# Reviewing an antibody Fv against a CopG-family ribbon-helix-helix protein

The target is an archaeal ribbon-helix-helix protein of the CopG family, a fold best known from small DNA-binding regulators. The binder is an antibody Fv, a paired VH and VL. All structures and binding outcomes described here were computed; none was measured.

Target sequence: MSKKSVSLRLKEATLDYLTQKAEAENLSLSDVIRRLLAKAIDIDKEEKAIEMYREGKVSLGRASEIADVSIWEMEELLKERGISLQLSAESLKEGLKNIRETWKKK

Starting binder sequence: VH: QVQLLQSGAELVRPGSSVKISCKASGYTFTDSNMHWVKQRPGQGLEWIGQINPGIGTTHYNGNFRDKATLTADKSSSTAYMHLSSLTSEDSAVYFCARDVPGSIILAYWGQGTLVTVSA VL: DIQMTQSPASLSVSVGETVTITCRASENIRNYLIWYQQKQGKSPQLLVYAASNLVDGVPSRFSGSGSGTQYSLKINSLQSEDFGSYYCQHNDYMPLTFGAGTKLEIK

Here is the predicted structure of the unmutated complex.
């Protein structure tokens, strides 16, 4: 994947923070910016996946793909947001507890 | 026991509208999304959309975005589908179906509501 | 949107025969595949979820299989009560889409 040049203006306080961080870590300013942007993008993907799953728009597997995490990690992200009650094996069993009544076995 | 009881058959004229109800019982209404499905006579199933009655969000099949409006009343545990600008293409049986919490599995279905659009 | 291609459209078979209905998704649906049975004049009834999990109460002569884009419903030793229509559906992401259905007629 090729890199492309982008120019933008930053507030002085933001640039000062980034410059100090680059000096403290013995990295270029560009390296620090790239790392922080990558981290922010990861968070953005996770938040998007959580919201889409909460809205019922995606399966758990699709949510994990959107967030770029494992199924296990996706479950942990959802638990942190209070969605864990909907994900338990107990919740699935509860949701299907009456399904047998729709089927007559002979 | 989970039960979805739909309103009765409708005979309506082209250009009018109809509102179908789906009363839920036997589970916590806000724990599951409610879906709506169309079946024309002798035809297959077509998903219309879903509503999350807990947070109020909806999602529609694009074919129905200008046709169907889904609402829910938490106090009566009833979901509604409003169909507008009816044509003969809208003559069908319409089902409500409840999914399972945390998944998109349409596990329990209403009995269906026949809508007939006739001049 | 995911398109579901179901075959055959209809099948005429005798009691005791084994049938297989197939369903192809236009993209990988990660086993988020549902099968329904619908008797004439009735609501659809959940048979299988997650491609291969039989719903409690479904006779063991039914089985679901597949992965990726290719899925199947198999009925061993067909019984007279198995007459009706069968639909596949994906539940990977919105919009949900169904296969066109398979009408199973008993000879």
């Amino acid at each position: 994947m090729s890199k492309k040049s982008v120019s933008l203006r930053l507030k002085e306080a933001t640039l000062d923070y980034l410059t100090q961080k680059a000096e403290a870590e013995n990295l270029s300013l560009s390296d620090v910016i790239r790392r922080l942007l990558a981290k922010a993008i990861d968070i953005d993907k996770e938040e998007k996946a959580i919201e889409m799953y909460r809205e019922g728009k995606v399966s758990l597997g699709r949510a994990s793909e959107i967030a770029d995490v494992s199924i296990w990690e996706m479950e942990e992200l959802l638990k942190e947001r209070g969605i864990s009650l909907q994900l338990s094996a107990e919740s699935l069993k509860e949701g299907l507890k009456n399904i047998r009544e729709t089927w007559k076995k002979k | 026991q989970v039960q979805l009881l739909q309103s009765g058959a409708e005979l309506v004229r082209p250009g009018s509208s109809v509102k179908i109800s789906c009363k839920a019982s036997g589970y916590t209404f806000t724990d599951s999304n409610m879906h709506w499905v169309k079946q024309r006579p002798g035809q297959g199933l077509e998903w219309i959309g879903q509503i999350n009655p807990g947070i109020g969000t909806t999602h529609y099949n694009g074919n129905f975005r200008d046709k169907a409006t889904l609402t829910a009343d938490k106090s009566s545990s009833t979901a509604y589908m409003h169909l507008s600008s009816l044509t003969s293409e809208d003559s069908a049986v319409y089902f409500c179906a409840r999914d399972v919490p945390g998944s998109i599995i349409l596990a329990y279905w209403g009995q269906g509501t026949l809508v007939t659009v006739s001049a | 949107d995911i398109q579901m291609t179901q075959s055959p459209a209809s099948l005429s078979v005798s009691v005791g025969e084994t049938v297989t209905i197939t369903c192809r998704a236009s993209e990988n649906i990660r086993n988020y595949l549902i099968w329904y049975q619908q008797k004439q004049g009735k609501s659809p009834q959940l048979l299988v979820y997650a491609a291969s999990n039989l719903v409690d109460g479904v006779p063991s002569r039914f089985s679901g299989s597949g992965s990726g884009t290719q899925y199947s419903l198999k009925i061993n030793s067909l019984q007279s009560e198995d007459f009706g229509s069968y639909y596949c559906q994906h539940n990977d992401y919105m919009p949900l889409t169904f296969g066109a259905g398979t009408k199973l007629e008993i000879k």

Numbering runs sequentially along each chain. The site combined helical residues around Tyr53–Glu55 and Leu60–Glu65, the loop Gly56–Ser59 between them, and a second helical stretch from Leu87 to Trp103. In the starting model, VH CDR-H3 lay along the second stretch and VL CDR-L3 met the loop. VL framework residues surrounded target Trp103, while VL Glu27, Arg30, Asp56 and Asp92 formed salt bridges with charged target residues.

## 1. VH Arg98→Ser + VH Ile104→Lys + VL Tyr32→His

Benchmarked against the parent sequence, the VH Arg98→Ser + VH Ile104→Lys + VL Tyr32→His mutant was predicted to rank lower for binding, so the parent was kept. VH Ile104 had lain against target Val58, and VL Tyr32 had touched Ser59 and Gly61 while hydrogen-bonding to the Gly61 backbone. VH Arg98 only grazed Gly95. The mutant could not be placed reliably, so its new contacts are unknown. Putting a charged lysine near Val58 may have hurt, but the three effects cannot be separated.

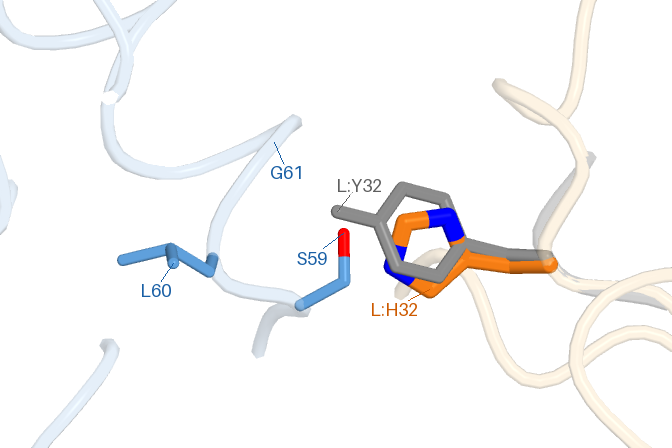
VL Tyr32→His, with the old side chain gray and the new one orange, laid onto the parent's pose near target Ser59, Leu60 and Gly61 in blue. The close-ups each come from a single predicted structure, whose polar contacts are dashed; the text counts only contacts that most of the models share.

## 2. VH Ser103→Arg

What VH Ser103→Arg produced, where the target is concerned, was tighter predicted binding, and the substitution was carried forward. This CDR-H3 serine had made only marginal contact with target Leu92. The arginine side chain lay against Leu92 and hydrogen-bonded to the backbone of Leu87 and Ser88. Its longer, polar reach probably accounts for the gain.

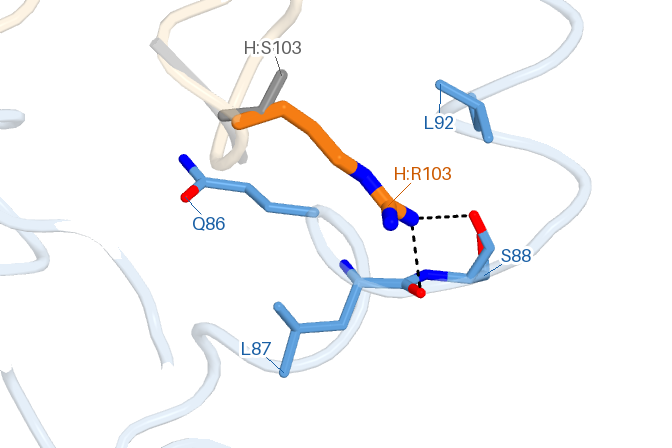
VH Ser103→Arg beside target Gln86, Leu87, Ser88 and Leu92.

## 3. VL Tyr32→Phe

VL Tyr32→Phe, compared with the parent sequence, gave looser predicted binding and was not kept. The ring in CDR-L1 still touched target Ser59 and Gly61, but the side-chain hydrogen bond to the Gly61 backbone was gone. Since phenylalanine differs from tyrosine only by lacking the hydroxyl, that lost bond is the likeliest reason.

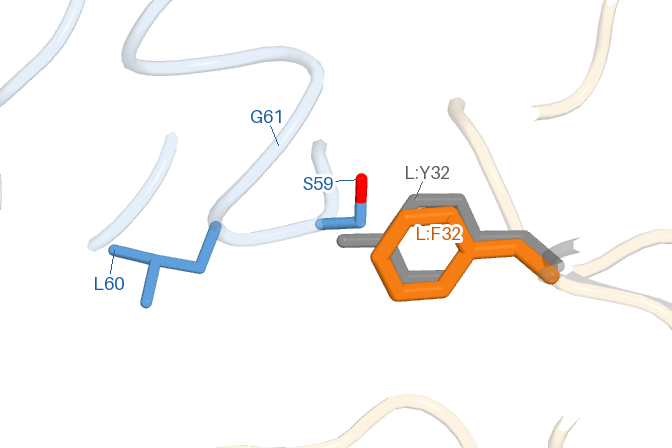
VL Tyr32→Phe beside target Ser59, Leu60 and Gly61.

## 4. VL Asp92→Thr

VL Asp92→Thr was predicted to render the binder far less potent at binding the target, and the parent stood. Asp92, in CDR-L3, had formed a salt bridge with target Arg62 and hydrogen bonds to Ser59 through both backbone and side chain. Threonine cannot supply the negative charge, which may have contributed. No trustworthy pose emerged, so the size of the loss remains unexplained.

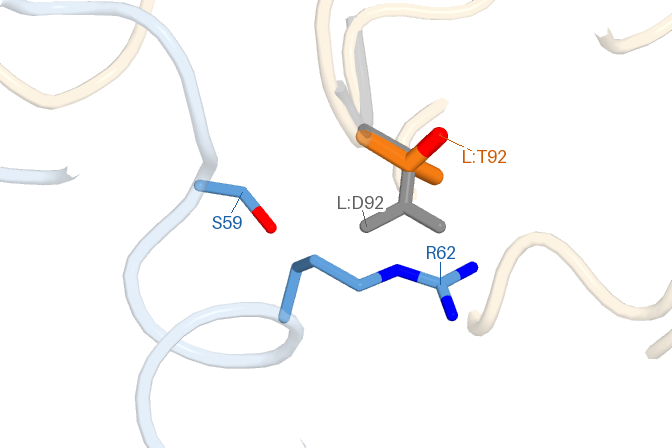
VL Asp92→Thr, laid onto the parent's pose, beside target Ser59 and Arg62.

## 5. VL Asp92→Gln

When VL Asp92→Gln was introduced into the parent sequence, predicted binding was weakened, and the substitution was dropped. Gln92 kept the backbone hydrogen bonds to target Ser59 but lost the side-chain bond there and the salt bridge with Arg62. VL Glu27 also lost its salt bridge with Arg62. Reduced charge pairing may have contributed, though the contacts do not show how much it mattered.

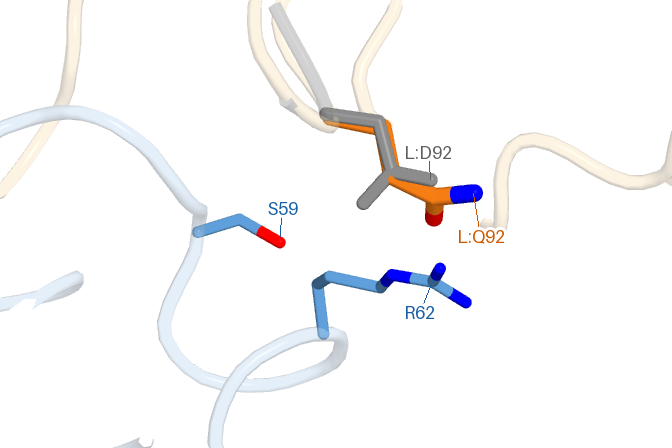
VL Asp92→Gln beside target Ser59 and Arg62.

## 6. VL Asn91→Asp

The VL Asn91→Asp mutant was predicted to lose affinity for the target, leaving the parent unchanged. Both the old and the new CDR-L3 side chain sat at the margin of target Ser59. Elsewhere, VH Arg103 lost its hydrogen bond to the Ser88 backbone. These contacts do not convincingly explain the result.

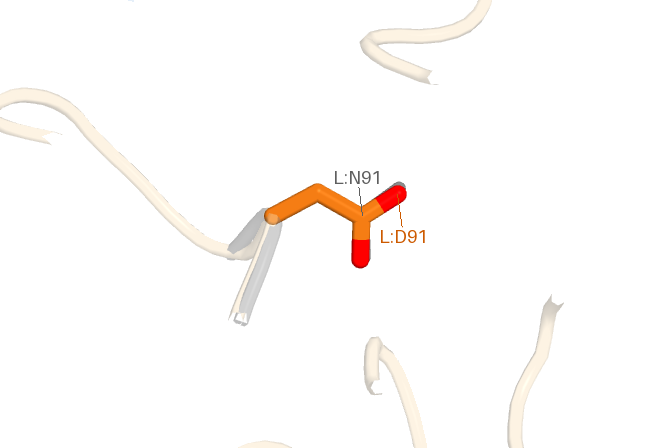
VL Asn91→Asp, with no target residue close enough to be drawn.

## 7. VL Met94→Val

Benchmarked against the parent sequence, the VL Met94→Val mutant was predicted to rank higher for binding and became the new parent. In CDR-L3, Val94 preserved both the backbone pairing with target Lys57 and the side-chain contact there. VH Thr57 gained contact with Glu55, but VH Gln50, Arg103 and Tyr108 each lost a hydrogen bond to the target backbone. The contact changes alone do not explain the improvement.

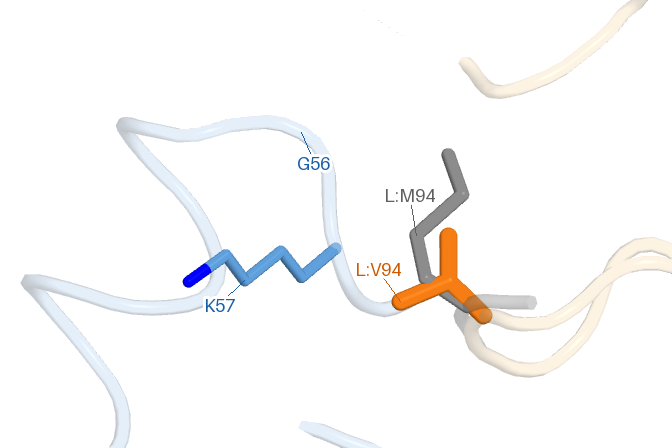
VL Met94→Val beside target Gly56 and Lys57.

## 8. VL Asp92→Ser

What VL Asp92→Ser produced, where the target is concerned, was essentially unaltered predicted binding, and the parent was retained. Ser92 kept the backbone hydrogen bonds to target Ser59 but gave up the salt bridge with Arg62, as did VL Glu27. VH Arg103 regained its hydrogen bond to the Ser88 backbone, which may have offset some of the loss. In this parent, then, losing the Arg62 salt bridges was not decisive by itself.

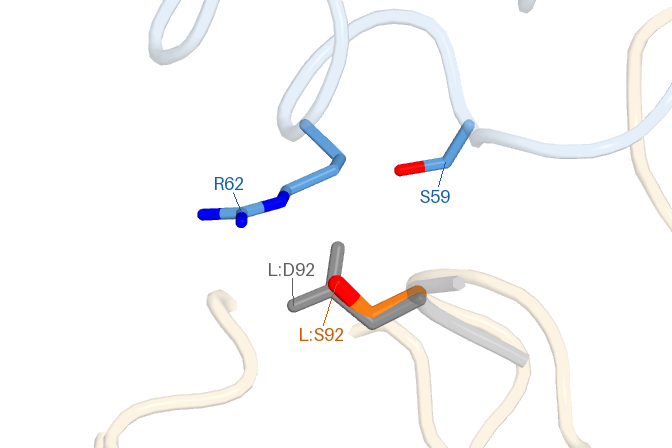
VL Asp92→Ser beside target Ser59 and Arg62.

## 9. VH Gly102→Arg

VH Gly102→Arg, compared with the parent sequence, gave roughly equivalent predicted binding and was not adopted. The CDR-H3 backbone still hydrogen-bonded to target Tyr53, while the new side chain touched Tyr53 and Ile83. The neighboring VH Arg103 also gained contact with Leu87. The added contacts brought no clear predicted benefit, and the model does not show why.

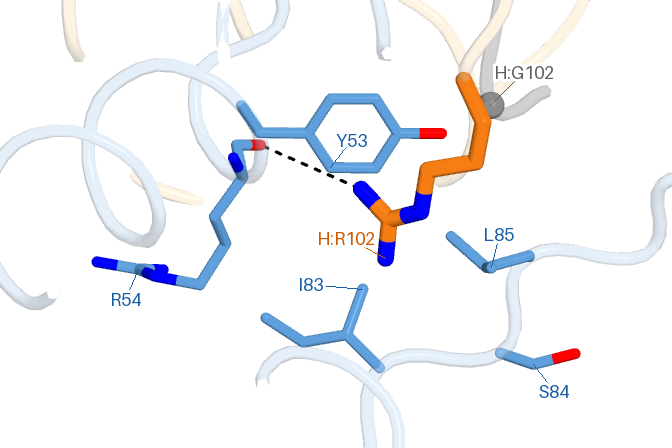
VH Gly102→Arg beside target Tyr53, Arg54, Ile83, Ser84 and Leu85.

## 10. VH Gln50→Gly

VH Gln50→Gly was predicted to render the binder less potent at binding the target, so the parent stayed. In this parent, the CDR-H2 glutamine hydrogen-bonded to the backbone of target Gly56. Glycine has no side chain to do so, a likely reason for the loss. VH Ile55 also left Glu55, and new contacts from VH Tyr108 and VL Arg30 did not compensate.

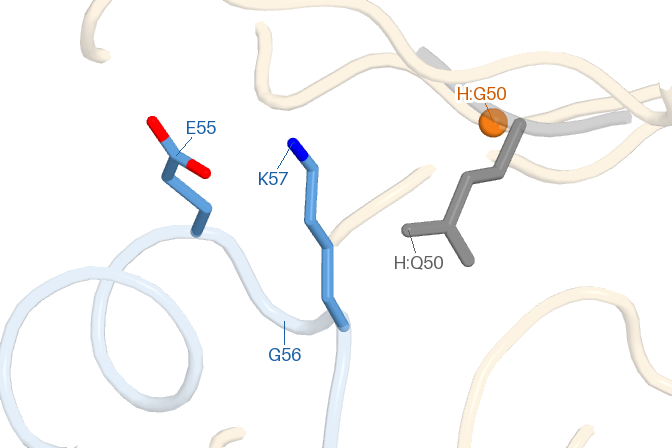
VH Gln50→Gly beside target Glu55, Gly56 and Lys57.

## 11. VH Thr57→Lys + VH Ile104→Leu + VL Val94→Pro

When VH Thr57→Lys + VH Ile104→Leu + VL Val94→Pro was introduced into the parent sequence, predicted binding was greatly weakened, and none of the three was kept. Thr57 had touched target Glu55, Ile104 had met Gly56 and Val58, and Val94 had paired with the Lys57 backbone. The mutant had no dependable pose. Proline lacks a backbone N–H and may have disturbed that pairing, but the trial does not isolate it.

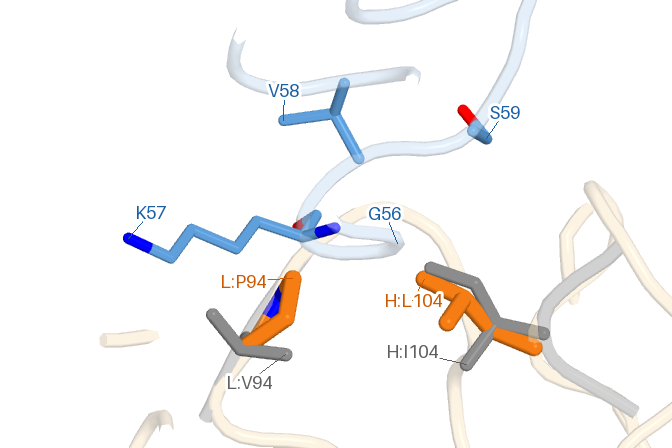
VH Ile104→Leu and VL Val94→Pro, laid onto the parent's pose, beside target Gly56, Lys57, Val58 and Ser59.

## 12. VH Gln50→Ser

The VH Gln50→Ser mutant was predicted to lose affinity for the target and was set aside. Ser50 made no lasting target contact, so the side-chain hydrogen bond to the Gly56 backbone disappeared. VH Ile55 again left Glu55, while VH Tyr108 gained a bond to the Ile99 backbone. Serine is polar but short, and probably could not replace glutamine's reach.

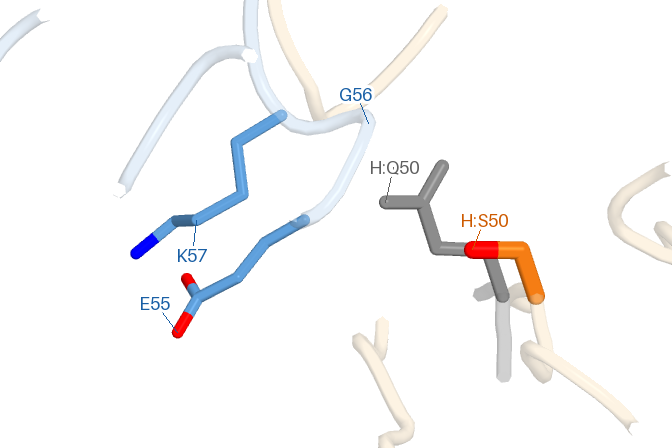
VH Gln50→Ser beside target Glu55, Gly56 and Lys57.

## 13. VH Asn52→Ile + VH Pro101→His + VL Tyr93→Arg

Benchmarked against the parent sequence, the VH Asn52→Ile + VH Pro101→His + VL Tyr93→Arg mutant was predicted to rank far lower for binding, and the parent was kept. Ile52 touched target Glu55 but lost asparagine's hydrogen bond to the Arg54 backbone. His101 gained contact with Gln86. Arg93 still met Val58 but brought a positive charge near Arg62; repulsion there may have contributed, though the combination hides each share.

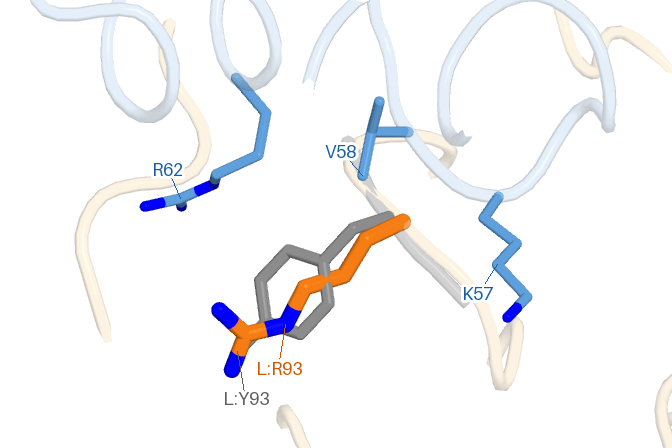
VL Tyr93→Arg beside target Lys57, Val58 and Arg62.

## 14. VL Asn28→Leu + VL Tyr32→Phe + VL Val94→Asp

What VL Asn28→Leu + VL Tyr32→Phe + VL Val94→Asp produced, where the target is concerned, was far weaker predicted binding, and the parent remained in place. Phe32 again lacked the hydrogen bond to the Gly61 backbone, a plausible part of the loss. Asp94 retained valine's contacts with Lys57, and residue 28 stayed at the edge of Arg62. The contacts do not apportion the remaining damage.

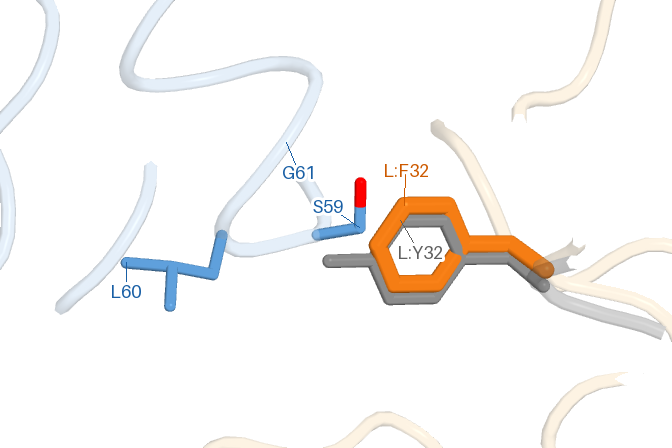
VL Tyr32→Phe beside target Ser59, Leu60 and Gly61.

## 15. VL Asp92→Tyr

VL Asp92→Tyr, compared with the parent sequence, gave tighter predicted binding and was carried forward. Tyr92 kept the backbone bonds to target Ser59, lay against Gly61 and Arg62, and hydrogen-bonded to Glu65. Salt bridges from Asp92 and Glu27 to Arg62, and from Arg30 to Glu65, were lost. The broad aromatic surface and polar hydroxyl probably more than compensated.

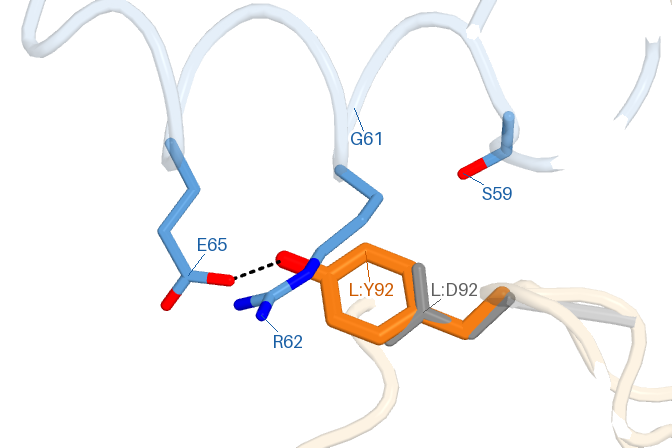
VL Asp92→Tyr beside target Ser59, Gly61, Arg62 and Glu65.

## 16. VH Thr58→Gln + VH Ile105→Ser + VL Tyr93→Glu

VH Thr58→Gln + VH Ile105→Ser + VL Tyr93→Glu was predicted to render the binder less potent at binding the target, and the parent was retained. Glu93 still touched target Val58 and gained a salt bridge with Arg62. However, VH His59 left Lys57, and VH Tyr108 and VL Gln45 each lost a backbone-directed hydrogen bond. Those losses may have outweighed the new charge pair, but no single substitution can be blamed.

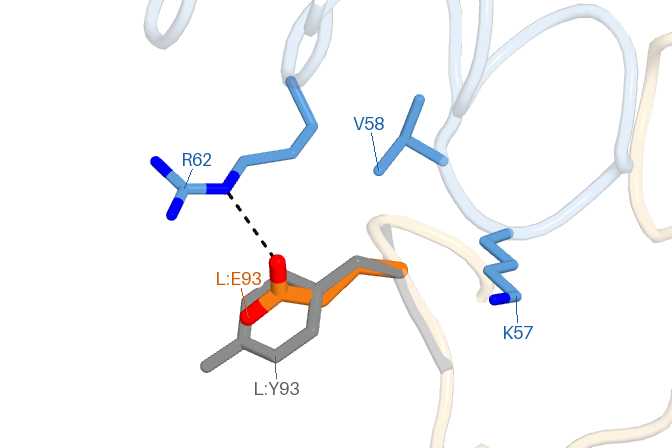
VL Tyr93→Glu beside target Lys57, Val58 and Arg62.

## 17. VH Asp31→Ser + VH Arg103→Gly + VL Val94→Pro

When VH Asp31→Ser + VH Arg103→Gly + VL Val94→Pro was introduced into the parent sequence, predicted binding was greatly weakened, so the parent stood. Arg103 had hydrogen-bonded to the Leu87 and Ser88 backbone and touched Leu92; glycine has no side chain to do either. That loss may have contributed, as may the proline, but the mutant had no credible pose. Asp31 had made no steady contact beforehand.

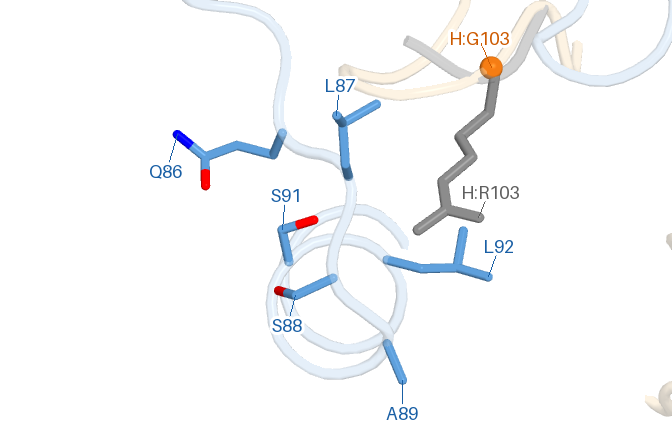
VH Arg103→Gly, laid onto the parent's pose, beside target Gln86, Leu87, Ser88, Ala89, Ser91 and Leu92.

## 18. VH Ala107→Phe + VL Val55→Pro + VL Asn91→Thr

The VH Ala107→Phe + VL Val55→Pro + VL Asn91→Thr mutant was predicted to gain affinity for the target, and all three substitutions were adopted. Phe107 lay against Leu92, Gly95, Leu96 and Ile99, where alanine had only brushed Leu96 and Ile99. Pro55 kept contact with Ile99 and added Leu96; residue 91 stayed marginal. More hydrophobic contact probably helped, but the three contributions remain unseparated.

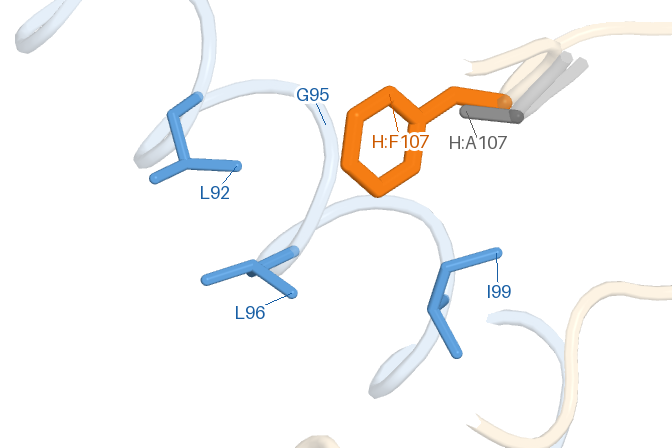
VH Ala107→Phe beside target Leu92, Gly95, Leu96 and Ile99.

## The resulting design

This last mutant was the overall best, with predicted binding far better than the starting design's. It combined VH Ser103→Arg and Ala107→Phe with VL Val55→Pro, Asn91→Thr, Asp92→Tyr and Met94→Val.

Final binder sequence: VH: QVQLLQSGAELVRPGSSVKISCKASGYTFTDSNMHWVKQRPGQGLEWIGQINPGIGTTHYNGNFRDKATLTADKSSSTAYMHLSSLTSEDSAVYFCARDVPGRIILFYWGQGTLVTVSA VL: DIQMTQSPASLSVSVGETVTITCRASENIRNYLIWYQQKQGKSPQLLVYAASNLPDGVPSRFSGSGSGTQYSLKINSLQSEDFGSYYCQHTYYVPLTFGAGTKLEIK

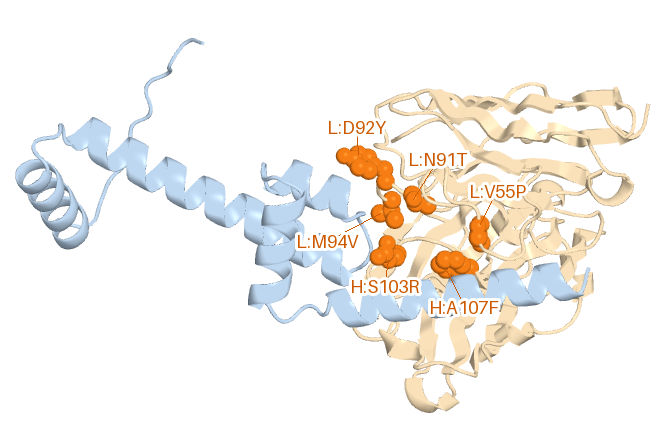
The whole final complex, with the target pale blue, the binder pale orange, and side chains that differ from the start shown as orange spheres.

## What this target wants from a binder

The predictions favored a long, polar side chain at VH 103, where arginine reached the Leu87–Ser88 backbone and Leu92. They also favored glutamine at VH 50, since neither glycine nor serine kept its bond to the Gly56 backbone. At VL 32, tyrosine's ring and hydroxyl both appeared useful against Ser59 and Gly61.

VL 92 favored tyrosine, which spanned Gly61, Arg62 and Glu65. Serine matched aspartate in one parent, whereas glutamine and threonine did worse in an earlier one, so charge alone does not explain this position. At VL 94, valine was favored over methionine. Proline and aspartate there appeared only in combinations that fared far worse, which advises caution without proving either at fault.

Around Leu92, Leu96 and Ile99, the predictions favored a hydrophobic surface, with VH Phe107 and VL Pro55 as promising but unisolated contributors. Keeping VH Ile104 near Val58 and VL Tyr93 near Val58 and Arg62 is the cautious choice, because every combination that changed either one was predicted to bind worse. Extra contact is no guarantee: arginine at VH 102 added some without a clear predicted gain.